# Replacement notes: a 63-residue minibinder against 6016_t:CDS:1

The target is 6016_t:CDS:1, a protein from Mucoromycota.

Target sequence: MSICEFENYHGFYVPKEGATKGVIVVQEWWGLNDNIKDLARQVADRGFHAIAPDLYHGKTAKTVDEASHLMTGLDWDDALNMIGAAARFLKANGALKATYQQNGVVGYCMGGAVSIAAAARVPEIDAAAPFYGIPPASIADPATIRIPLQLHFGAKDEVPMSSPKAVEKLEETLKSSNVEYELHIYDAGHAFMNKTRPEAYHQASAELAFERVITFFTQKL

Starting binder sequence: MLVYMFKNSDGYVYLVYKIGDDTYLAAIFDPDYDDDDYDPEYASDVYELNEKQLEILLWFGFL

In silico complex, binder last:
Amino acid sequence: MSICEFENYHGFYVPKEGATKGVIVVQEWWGLNDNIKDLARQVADRGFHAIAPDLYHGKTAKTVDEASHLMTGLDWDDALNMIGAAARFLKANGALKATYQQNGVVGYCMGGAVSIAAAARVPEIDAAAPFYGIPPASIADPATIRIPLQLHFGAKDEVPMSSPKAVEKLEETLKSSNVEYELHIYDAGHAFMNKTRPEAYHQASAELAFERVITFFTQKL
Amino acid sequence: MLVYMFKNSDGYVYLVYKIGDDTYLAAIFDPDYDDDDYDPEYASDVYELNEKQLEILLWFGFL
Repeated sequence: MSICEFENYHGFYVPKEGATKGVIVVQEWWGLNDNIKDLARQVADRGFHAIAPDLYHGKTAKTVDEASHLMTGLDWDDALNMIGAAARFLKANGALKATYQQNGVVGYCMGGAVSIAAAARVPEIDAAAPFYGIPPASIADPATIRIPLQLHFGAKDEVPMSSPKAVEKLEETLKSSNVEYELHIYDAGHAFMNKTRPEAYHQASAELAFERVITFFTQKL
Repeated sequence: MLVYMFKNSDGYVYLVYKIGDDTYLAAIFDPDYDDDDYDPEYASDVYELNEKQLEILLWFGFL
């Protein structure tokens, strides 16, 4: 089953026979597209039930103006409710008799920011691996996070929400709150995980980061 | 009144106008726009924002 329904939401579900853990894969501002579906498949291939929720309810963007319009219209409270619903779906409907104890969240760009917000605000999430995205303070307070984090950012990233300056402020907050975290900085720019955008993709960083995420979820879920 | 103007890494130009107390207008121009004068009538997209949505646009808008 590729597209599924859960609590009146939709998502791309990749069940893994015998897996006892789940991972929620959160889209970029482009929508639930082939890039995100492929990332969900890769996570499932490594021994997790995976689901990529459809934050844009069937819409995707091909151009910056379309993506910007969809992103600015995102209802963040509903998006976080959807992350919680996805976690409950994985626990209740894990394919093939799986018994789940814990669910992780991994997300990219906008989805990175959503992953941090979920770590702060969604009790069903047990570990988070955000990529190059930090939510504005009005959406979530990182000082409240009490689950393990594995943070992934590019040294060359000039986007305000993922810039070295934004990362420095995030790390300062996490240090003062005594939360368990890892911070990984790559010699790469924004969206270095996205194979469909060759101007952004950085293979060495992407491969290393993916292995780190898998190790992290194996250890912390 | 124009309150923000910026260009993202792909060359898109954003113009943001304040048009009311909690109301802004975003005009987005793609990189192929070939005029020195950015006229919202020729933007690739134009839409209204409240202050919360503007915060989101500015925080993420350099994508």

The structures here are computed, and so are the outcomes: each says how favorable a model finds a variant's interface, and nothing has been measured.

## 1. Trial 1

The replacement is Asp45→Leu, on the binder's strand 4. It comes out ahead in the prediction and becomes the best design so far. The old Asp45 hydrogen-bonds to the target's His69 but sits close to the target's Asp65, which is also negative. Leu45 gives up the hydrogen bond and rests against both Asp65 and His69. Relief from the like charge is a likely reason for the gain. Nearby, the binder's Gln53 also picks up contact with the target's Thr72.

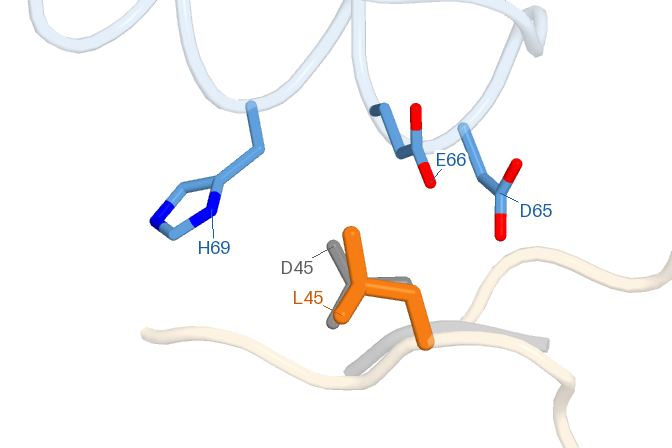
Close-up of Asp45→Leu, with the old side chain in gray, the new one in orange and the target's Asp65, Glu66 and His69 in blue. The close-ups each come from a single predicted structure, whose polar contacts are dashed; the text counts only contacts that most of the models share.

## 2. Trial 2

Three replacements go in together: Leu49→Met on strand 4, and Leu57→Phe and Trp59→Asn on helix 1. The predicted effect is strongly negative, and the best design so far stays as it is. Before the change, the side chain of Trp59 hydrogen-bonds to the backbone of the target's Ile134 and lies against Pro135, Pro136, Pro160 and Met161. Leu57 touches the target's Thr72, and Leu49 has no steady contact. Afterwards the model finds no placement it trusts, so no new contacts can be read. Losing the large aromatic ring at 59 may contribute, but the three are not separated.

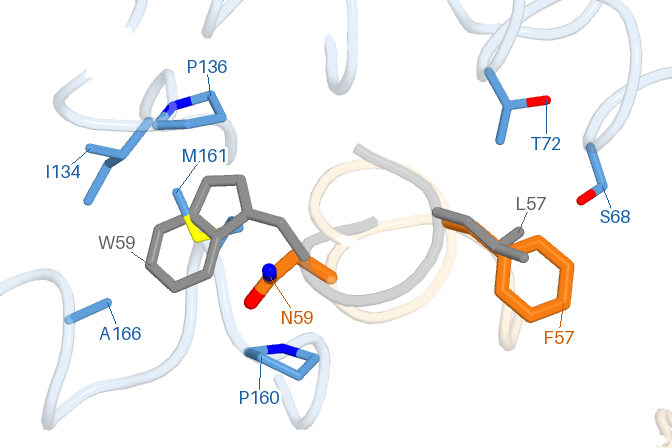
Close-up of Trp59→Asn and Leu57→Phe, with the target's Ser68, Thr72, Ile134, Pro136, Pro160, Met161 and Ala166.

## 3. Trial 3

The replacements are Tyr14→Trp on strand 2, with Leu58→Ile and Phe60→Leu on helix 1. This variant is much less likely to bind, by the model, and is not kept. Tyr14 normally hydrogen-bonds to the target's Ser68, while Leu58 only grazes Pro160. Phe60 is the most buried of the three, set among the target's Met71, Trp76, Ala113, Pro136 and Met161. The binder again has no reliable modelled position. A leucine fills less of that nonpolar pocket than a phenylalanine, which may matter here, though the other two changes could share the blame.

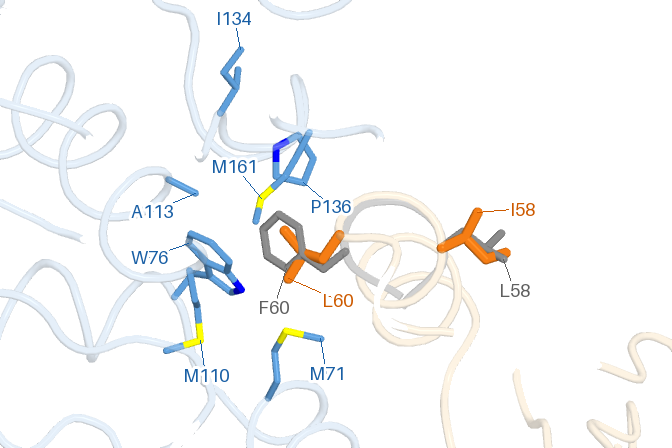
Close-up of Phe60→Leu and Leu58→Ile, with the target's Met71, Trp76, Met110, Ala113, Ile134, Pro136 and Met161.

## 4. Trial 4

A single replacement, Asn8→Leu, is made on strand 1. Predicted affinity decreases, so Asn8 stays. At the site itself little changes: both side chains make only a slight contact with the target's Val64. The differences lie elsewhere. The binder's Asp10 loses its salt bridge with the target's Arg197, and Tyr47 loses its hydrogen bond to the backbone of Ser68. These losses may account for the drop, but the contacts do not show why a leucine at 8 would cause them.

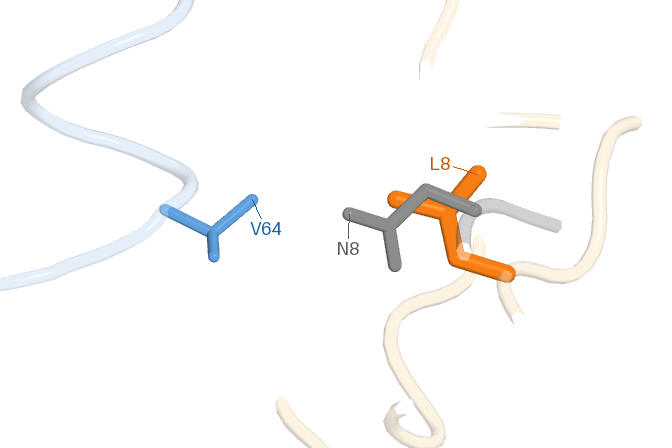
Close-up of Asn8→Leu, with the target's Val64.

## 5. Trial 5

Here Trp59→His is tried alone on helix 1. The model sees essentially no difference, and the best design so far keeps Trp59. His59 still hydrogen-bonds through its side chain to the backbone of the target's Ile134 and still touches Pro135, Pro136 and Met161. It gives up Pro160 and a backbone-to-backbone hydrogen bond with Met161. Histidine is smaller, but it is also a ring with polar nitrogens, which probably explains how it stands in for tryptophan.

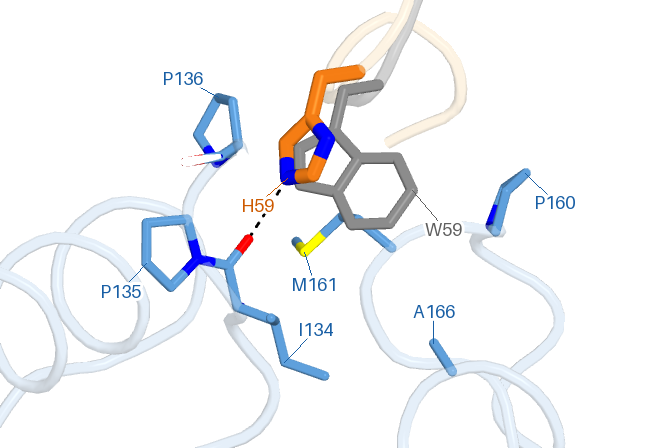
Close-up of Trp59→His, with the target's Ile134, Pro135, Pro136, Pro160, Met161 and Ala166.

## 6. Trial 6

Four replacements are combined: Asn8→Ile on strand 1, Leu45→Thr on strand 4, Ile56→Leu on helix 1 and Leu63→Val in the final loop. The variant falls far behind in the prediction and is set aside. Ile8 gains a firmer contact with the target's Val64, and Thr45 hydrogen-bonds to Asp65 but loses His69. Leu56 keeps Trp76 and Pro136 while losing Met71 and Thr72. Val63 loses the whole group of Trp29, Cys109, Val159, Met161 and His190. Valine's smaller size may explain that last loss, but the set cannot be divided into separate effects.

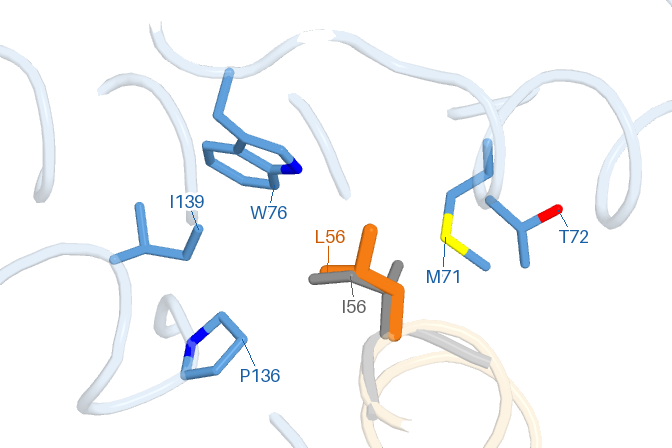
Close-up of Ile56→Leu, with the target's Met71, Thr72, Trp76, Pro136 and Ile139.

## 7. Trial 7

The replacements are Asp10→Asn in a loop, Ser44→His on strand 4 and Trp59→Met on helix 1. Together they are expected to hurt badly, and none is carried forward. Asn10 still touches the target's Val64 but has no salt bridge with Arg197, as an uncharged side chain cannot form one. His44 keeps the hydrogen bond to Asp65 and adds contact with it. Met59 retains Pro136 and Met161 but drops the hydrogen bond to the backbone of Ile134. Which loss weighs most remains open.

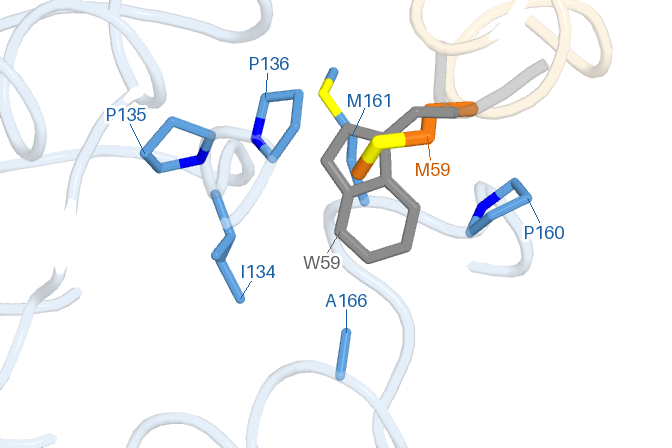
Close-up of Trp59→Met, with the target's Ile134, Pro135, Pro136, Pro160, Met161 and Ala166.

## 8. Trial 8

Tyr14→Ala is made alone on strand 2. It comes out behind in the prediction, and Tyr14 is retained. The tyrosine both touches and hydrogen-bonds to the target's Ser68; the alanine reaches nothing steadily. The binder's Tyr47 takes over a hydrogen bond to Ser68 but loses the one to Thr72. Alanine is small and has no polar group in its side chain, so an unfilled place beside Ser68 is the likely cost.

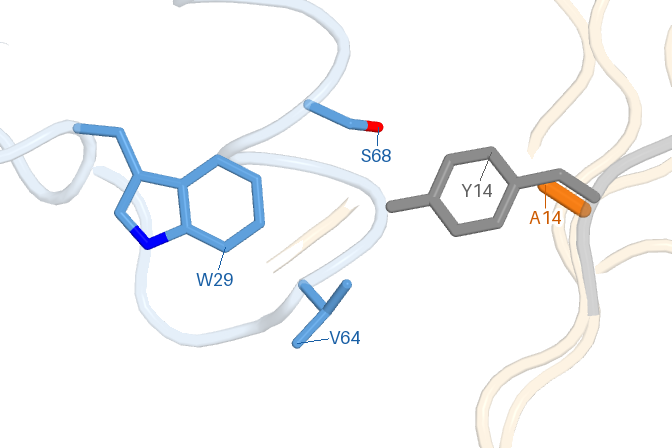
Close-up of Tyr14→Ala, with the target's Trp29, Val64 and Ser68.

## 9. Trial 9

This trial joins Tyr12→Ala and Tyr14→Glu on strand 2 with Gln53→Ala on helix 1 and Leu63→Ile in the final loop. Predicted affinity decreases sharply, and the best design so far is unchanged. Ala12 loses the target's Val64 and Asp65, Glu14 has only a faint contact with Ser68, and Ala53 loses its hydrogen bond to the backbone of Thr72. Ile63 holds Trp29 and Val159 but not Cys109, Met161 or His190. Less side-chain surface at 12 and 53 probably adds to the damage, though no single change can be blamed.

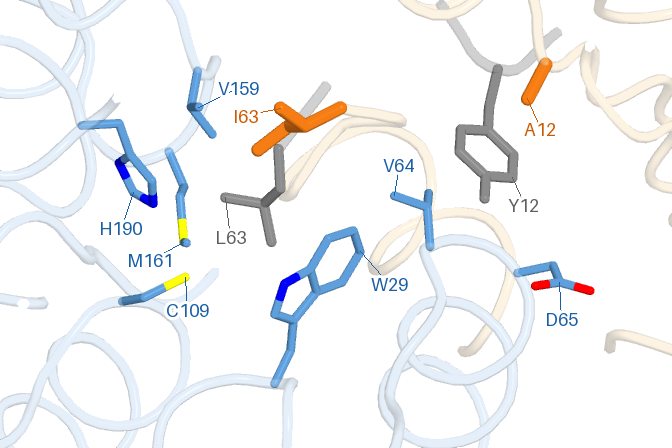
Close-up of Leu63→Ile and Tyr12→Ala, with the target's Trp29, Val64, Asp65, Cys109, Val159, Met161 and His190.

## 10. Trial 10

The replacements are Asp10→Ser in a loop, Leu45→Asp on strand 4, which restores the starting residue, and Leu63→Gln in the final loop. The variant is less likely to bind, by the model, and is dropped. Ser10 has no salt bridge with the target's Arg197. Asp45 regains a hydrogen bond to His69 but loses contact with Asp65. Gln63 keeps Trp29, Val159 and His190 and loses Cys109 and Met161. A polar side chain at 63 may suit these largely nonpolar surroundings poorly, but the trial does not isolate it.

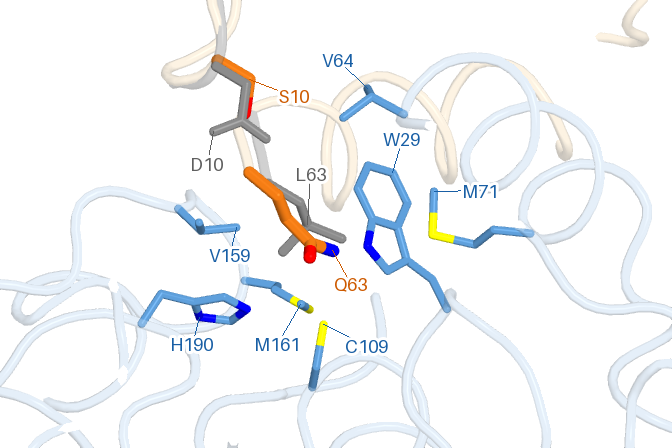
Close-up of Leu63→Gln and Asp10→Ser, with the target's Trp29, Val64, Met71, Cys109, Val159, Met161 and His190.

## 11. Trial 11

Four replacements arrive together: Ile56→Met and Trp59→His on helix 1, and Phe62→Tyr and Leu63→Met in the final loop. The predicted effect is positive, and all four enter the best design so far. Met56 exchanges the target's Met71 and Thr72 for Ile139, keeping Trp76 and Pro136. His59 makes the same contacts as in trial 5, Tyr62 remains against Pro160, and Met63 keeps all its neighbors except His190. Because His59 alone changed almost nothing, the gain probably comes from the others or from the combination. Methionine's long, nonpolar side chain at least suits both of its new places.

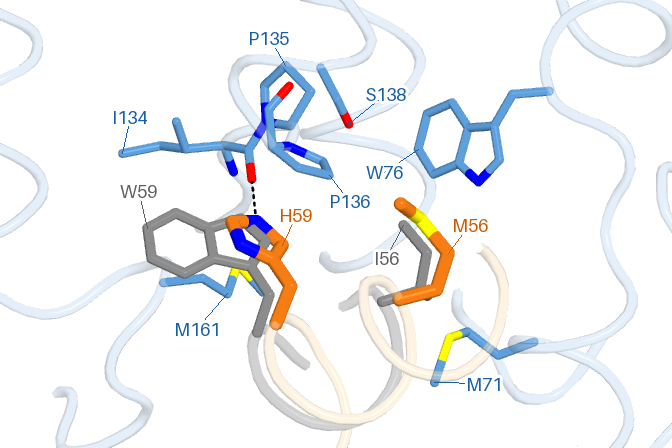
Close-up of Trp59→His and Ile56→Met, with the target's Met71, Trp76, Ile134, Pro135, Pro136, Ser138 and Met161.

## 12. Trial 12

The set is Leu45→His on strand 4, with Leu57→Ile and Phe60→Val on helix 1. It is expected to hurt severely and is not adopted. In the best design so far, Leu45 lies against the target's Asp65 and His69, Leu57 against Thr72, and Phe60 among Met71, Trp76, Ala113, Pro136 and Met161. The model cannot place the new variant with confidence, so its contacts say nothing. Valine is much smaller than phenylalanine, and a poorly filled pocket at 60 is one possible cause among three changes.

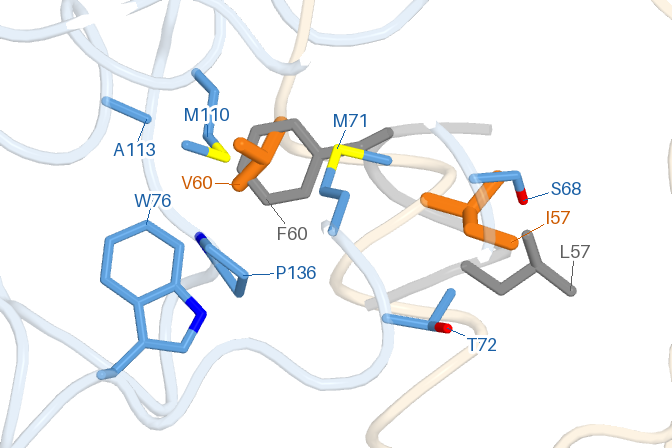
Close-up of Phe60→Val and Leu57→Ile, with the target's Ser68, Met71, Thr72, Trp76, Met110, Ala113 and Pro136.

## 13. Trial 13

Leu45→Lys and Tyr47→His on strand 4 are combined with Phe60→Leu on helix 1. The variant comes out far behind in the prediction, leaving the best design so far in place. Tyr47 had hydrogen bonds to the target's Thr72 and to the backbone of Ser68, plus contact with His69. Lys45 puts a positive charge near the target's Asp65, which could be favorable in principle, but without a trustworthy pose that cannot be judged. The smaller, non-aromatic leucine at 60 may again be a weakness, though this trial does not prove it.

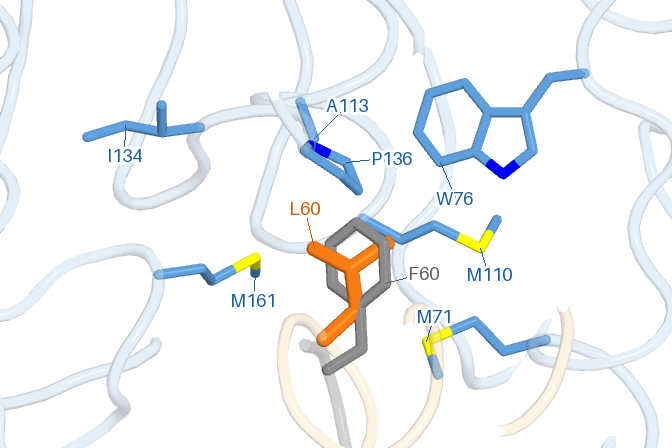
Close-up of Phe60→Leu, with the target's Met71, Trp76, Met110, Ala113, Ile134, Pro136 and Met161.

## 14. Trial 14

The replacements are Leu45→Pro and Tyr47→Arg on strand 4, and Gln53→Arg and Leu57→Gln on helix 1. Predicted affinity drops steeply, and none is retained. Yet the modelled contacts look rich: Arg47 forms a salt bridge with the target's Asp65 and a hydrogen bond to His69, Arg53 hydrogen-bonds to His69 and Thr72, and Gln57 to Ser68. Against this, Pro45 loses His69, Asp10 loses its salt bridge with Arg197, and Tyr12 loses Val64. The contacts do not fully explain so large a drop.

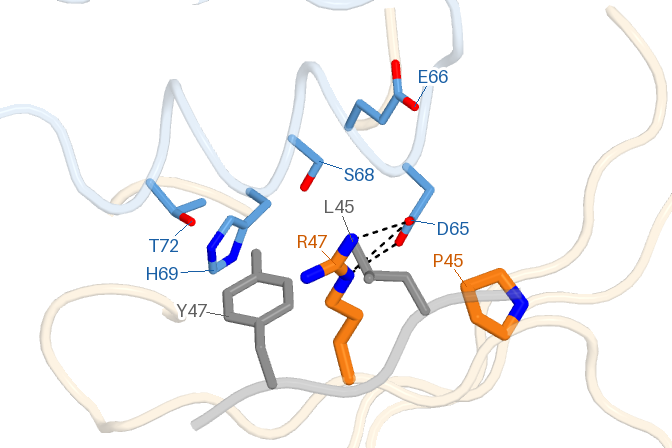
Close-up of Tyr47→Arg and Leu45→Pro, with the target's Asp65, Glu66, Ser68, His69 and Thr72.

## 15. Trial 15

Ser44→Tyr is a lone replacement on strand 4. It is much less likely to bind, by the model, and Ser44 stays. The serine hydrogen-bonds to the target's Asp65; the tyrosine touches Asp65 without that bond. Around it, the binder's Tyr12 loses Asp65, Leu45 loses His69 and Tyr47 loses its hydrogen bond to Thr72. Tyrosine is far bulkier than serine, so crowding that pushes its neighbors out of place is a reasonable inference.

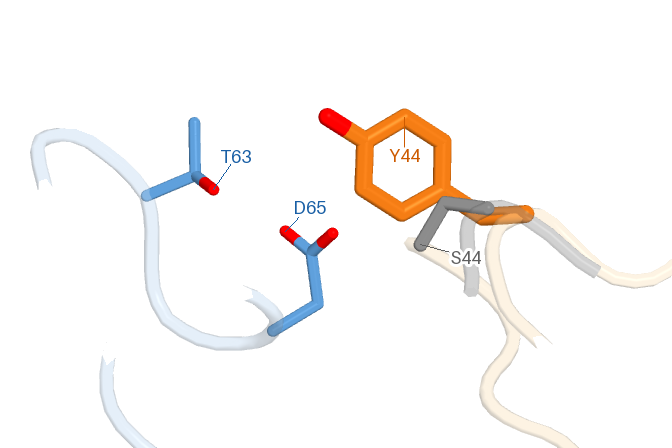
Close-up of Ser44→Tyr, with the target's Thr63 and Asp65.

## 16. Trial 16

The replacements are Asp10→His and Asp35→Gly, both in loops, and Tyr47→Phe on strand 4. The variant comes out ahead in the prediction, and all three are kept. His10 trades the salt bridge with the target's Arg197 for a hydrogen bond and still touches Val64. Position 35 has no steady contact before or after. Phe47 gives up the hydrogen bonds to Thr72 and the backbone of Ser68 but stays against His69. An aromatic ring at 47 is evidently compatible with this surface without its hydroxyl, but the contacts do not show where the gain comes from.

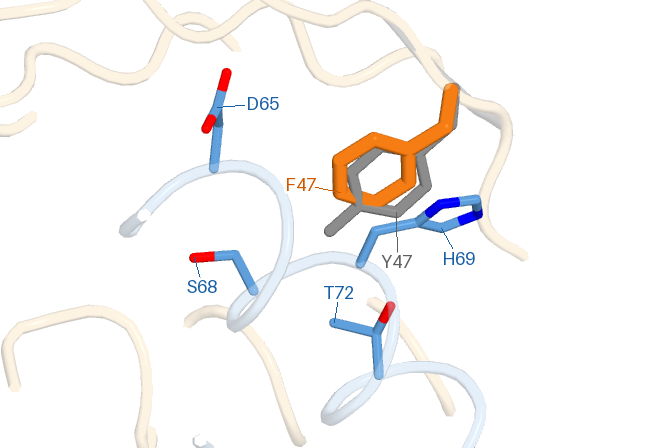
Close-up of Tyr47→Phe, with the target's Asp65, Ser68, His69 and Thr72.

## The best design overall

The variant from trial 16 is the best overall, and it is predicted to be far better than the starting design. It carries Asp10→His, Asp35→Gly, Asp45→Leu, Tyr47→Phe, Ile56→Met, Trp59→His, Phe62→Tyr and Leu63→Met.

Final binder sequence: MLVYMFKNSHGYVYLVYKIGDDTYLAAIFDPDYDGDDYDPEYASLVFELNEKQLEMLLHFGYM

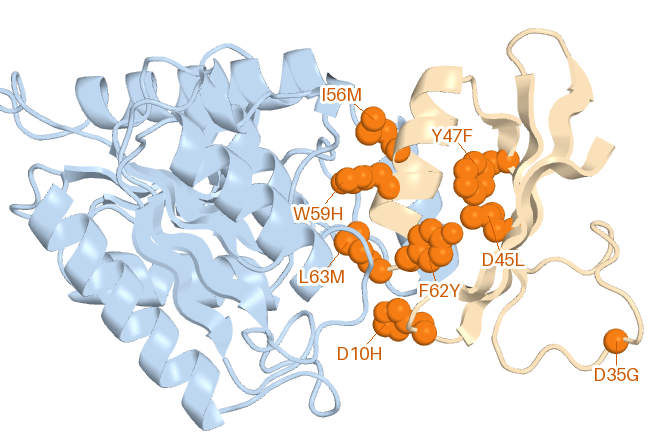
The whole final complex, with the target in pale blue, the binder in pale orange and the side chains that differ from the start as orange spheres.

## What this target wants from a binder

The predictions favor a nonpolar helix 1 and final loop. Phe60 sits among the target's Met71, Trp76, Ala113, Pro136 and Met161, and every variant with leucine or valine there does far worse, though always alongside other changes. Methionine at 56 and 63 belongs to a successful set; valine, isoleucine and glutamine at 63 appear only in losing ones. Position 59 favors a ring that can hydrogen-bond to the backbone of Ile134: tryptophan and histidine score alike, while asparagine and methionine occur only in poor combinations.

On the strands, the clearest lessons come from single replacements. Leucine at 45 is favored over aspartate beside the target's Asp65. Position 44 wants a small side chain such as serine, not tyrosine, and position 14 wants its tyrosine rather than alanine. Asn8 is better left alone than changed to leucine. At 47, an aromatic ring against His69 seems sufficient, while histidine and arginine appear only in losing sets.

Position 10 calls for caution. Asparagine and serine, which lose the contact with Arg197, sit in losing sets, yet histidine, which keeps a hydrogen bond to it, sits in a winning one. A salt bridge there does not look essential. More broadly, the predictions warn against adding bulk at 44, shrinking the side chain at 14, and assuming that extra polar contacts, as in trial 14, will make a better binder.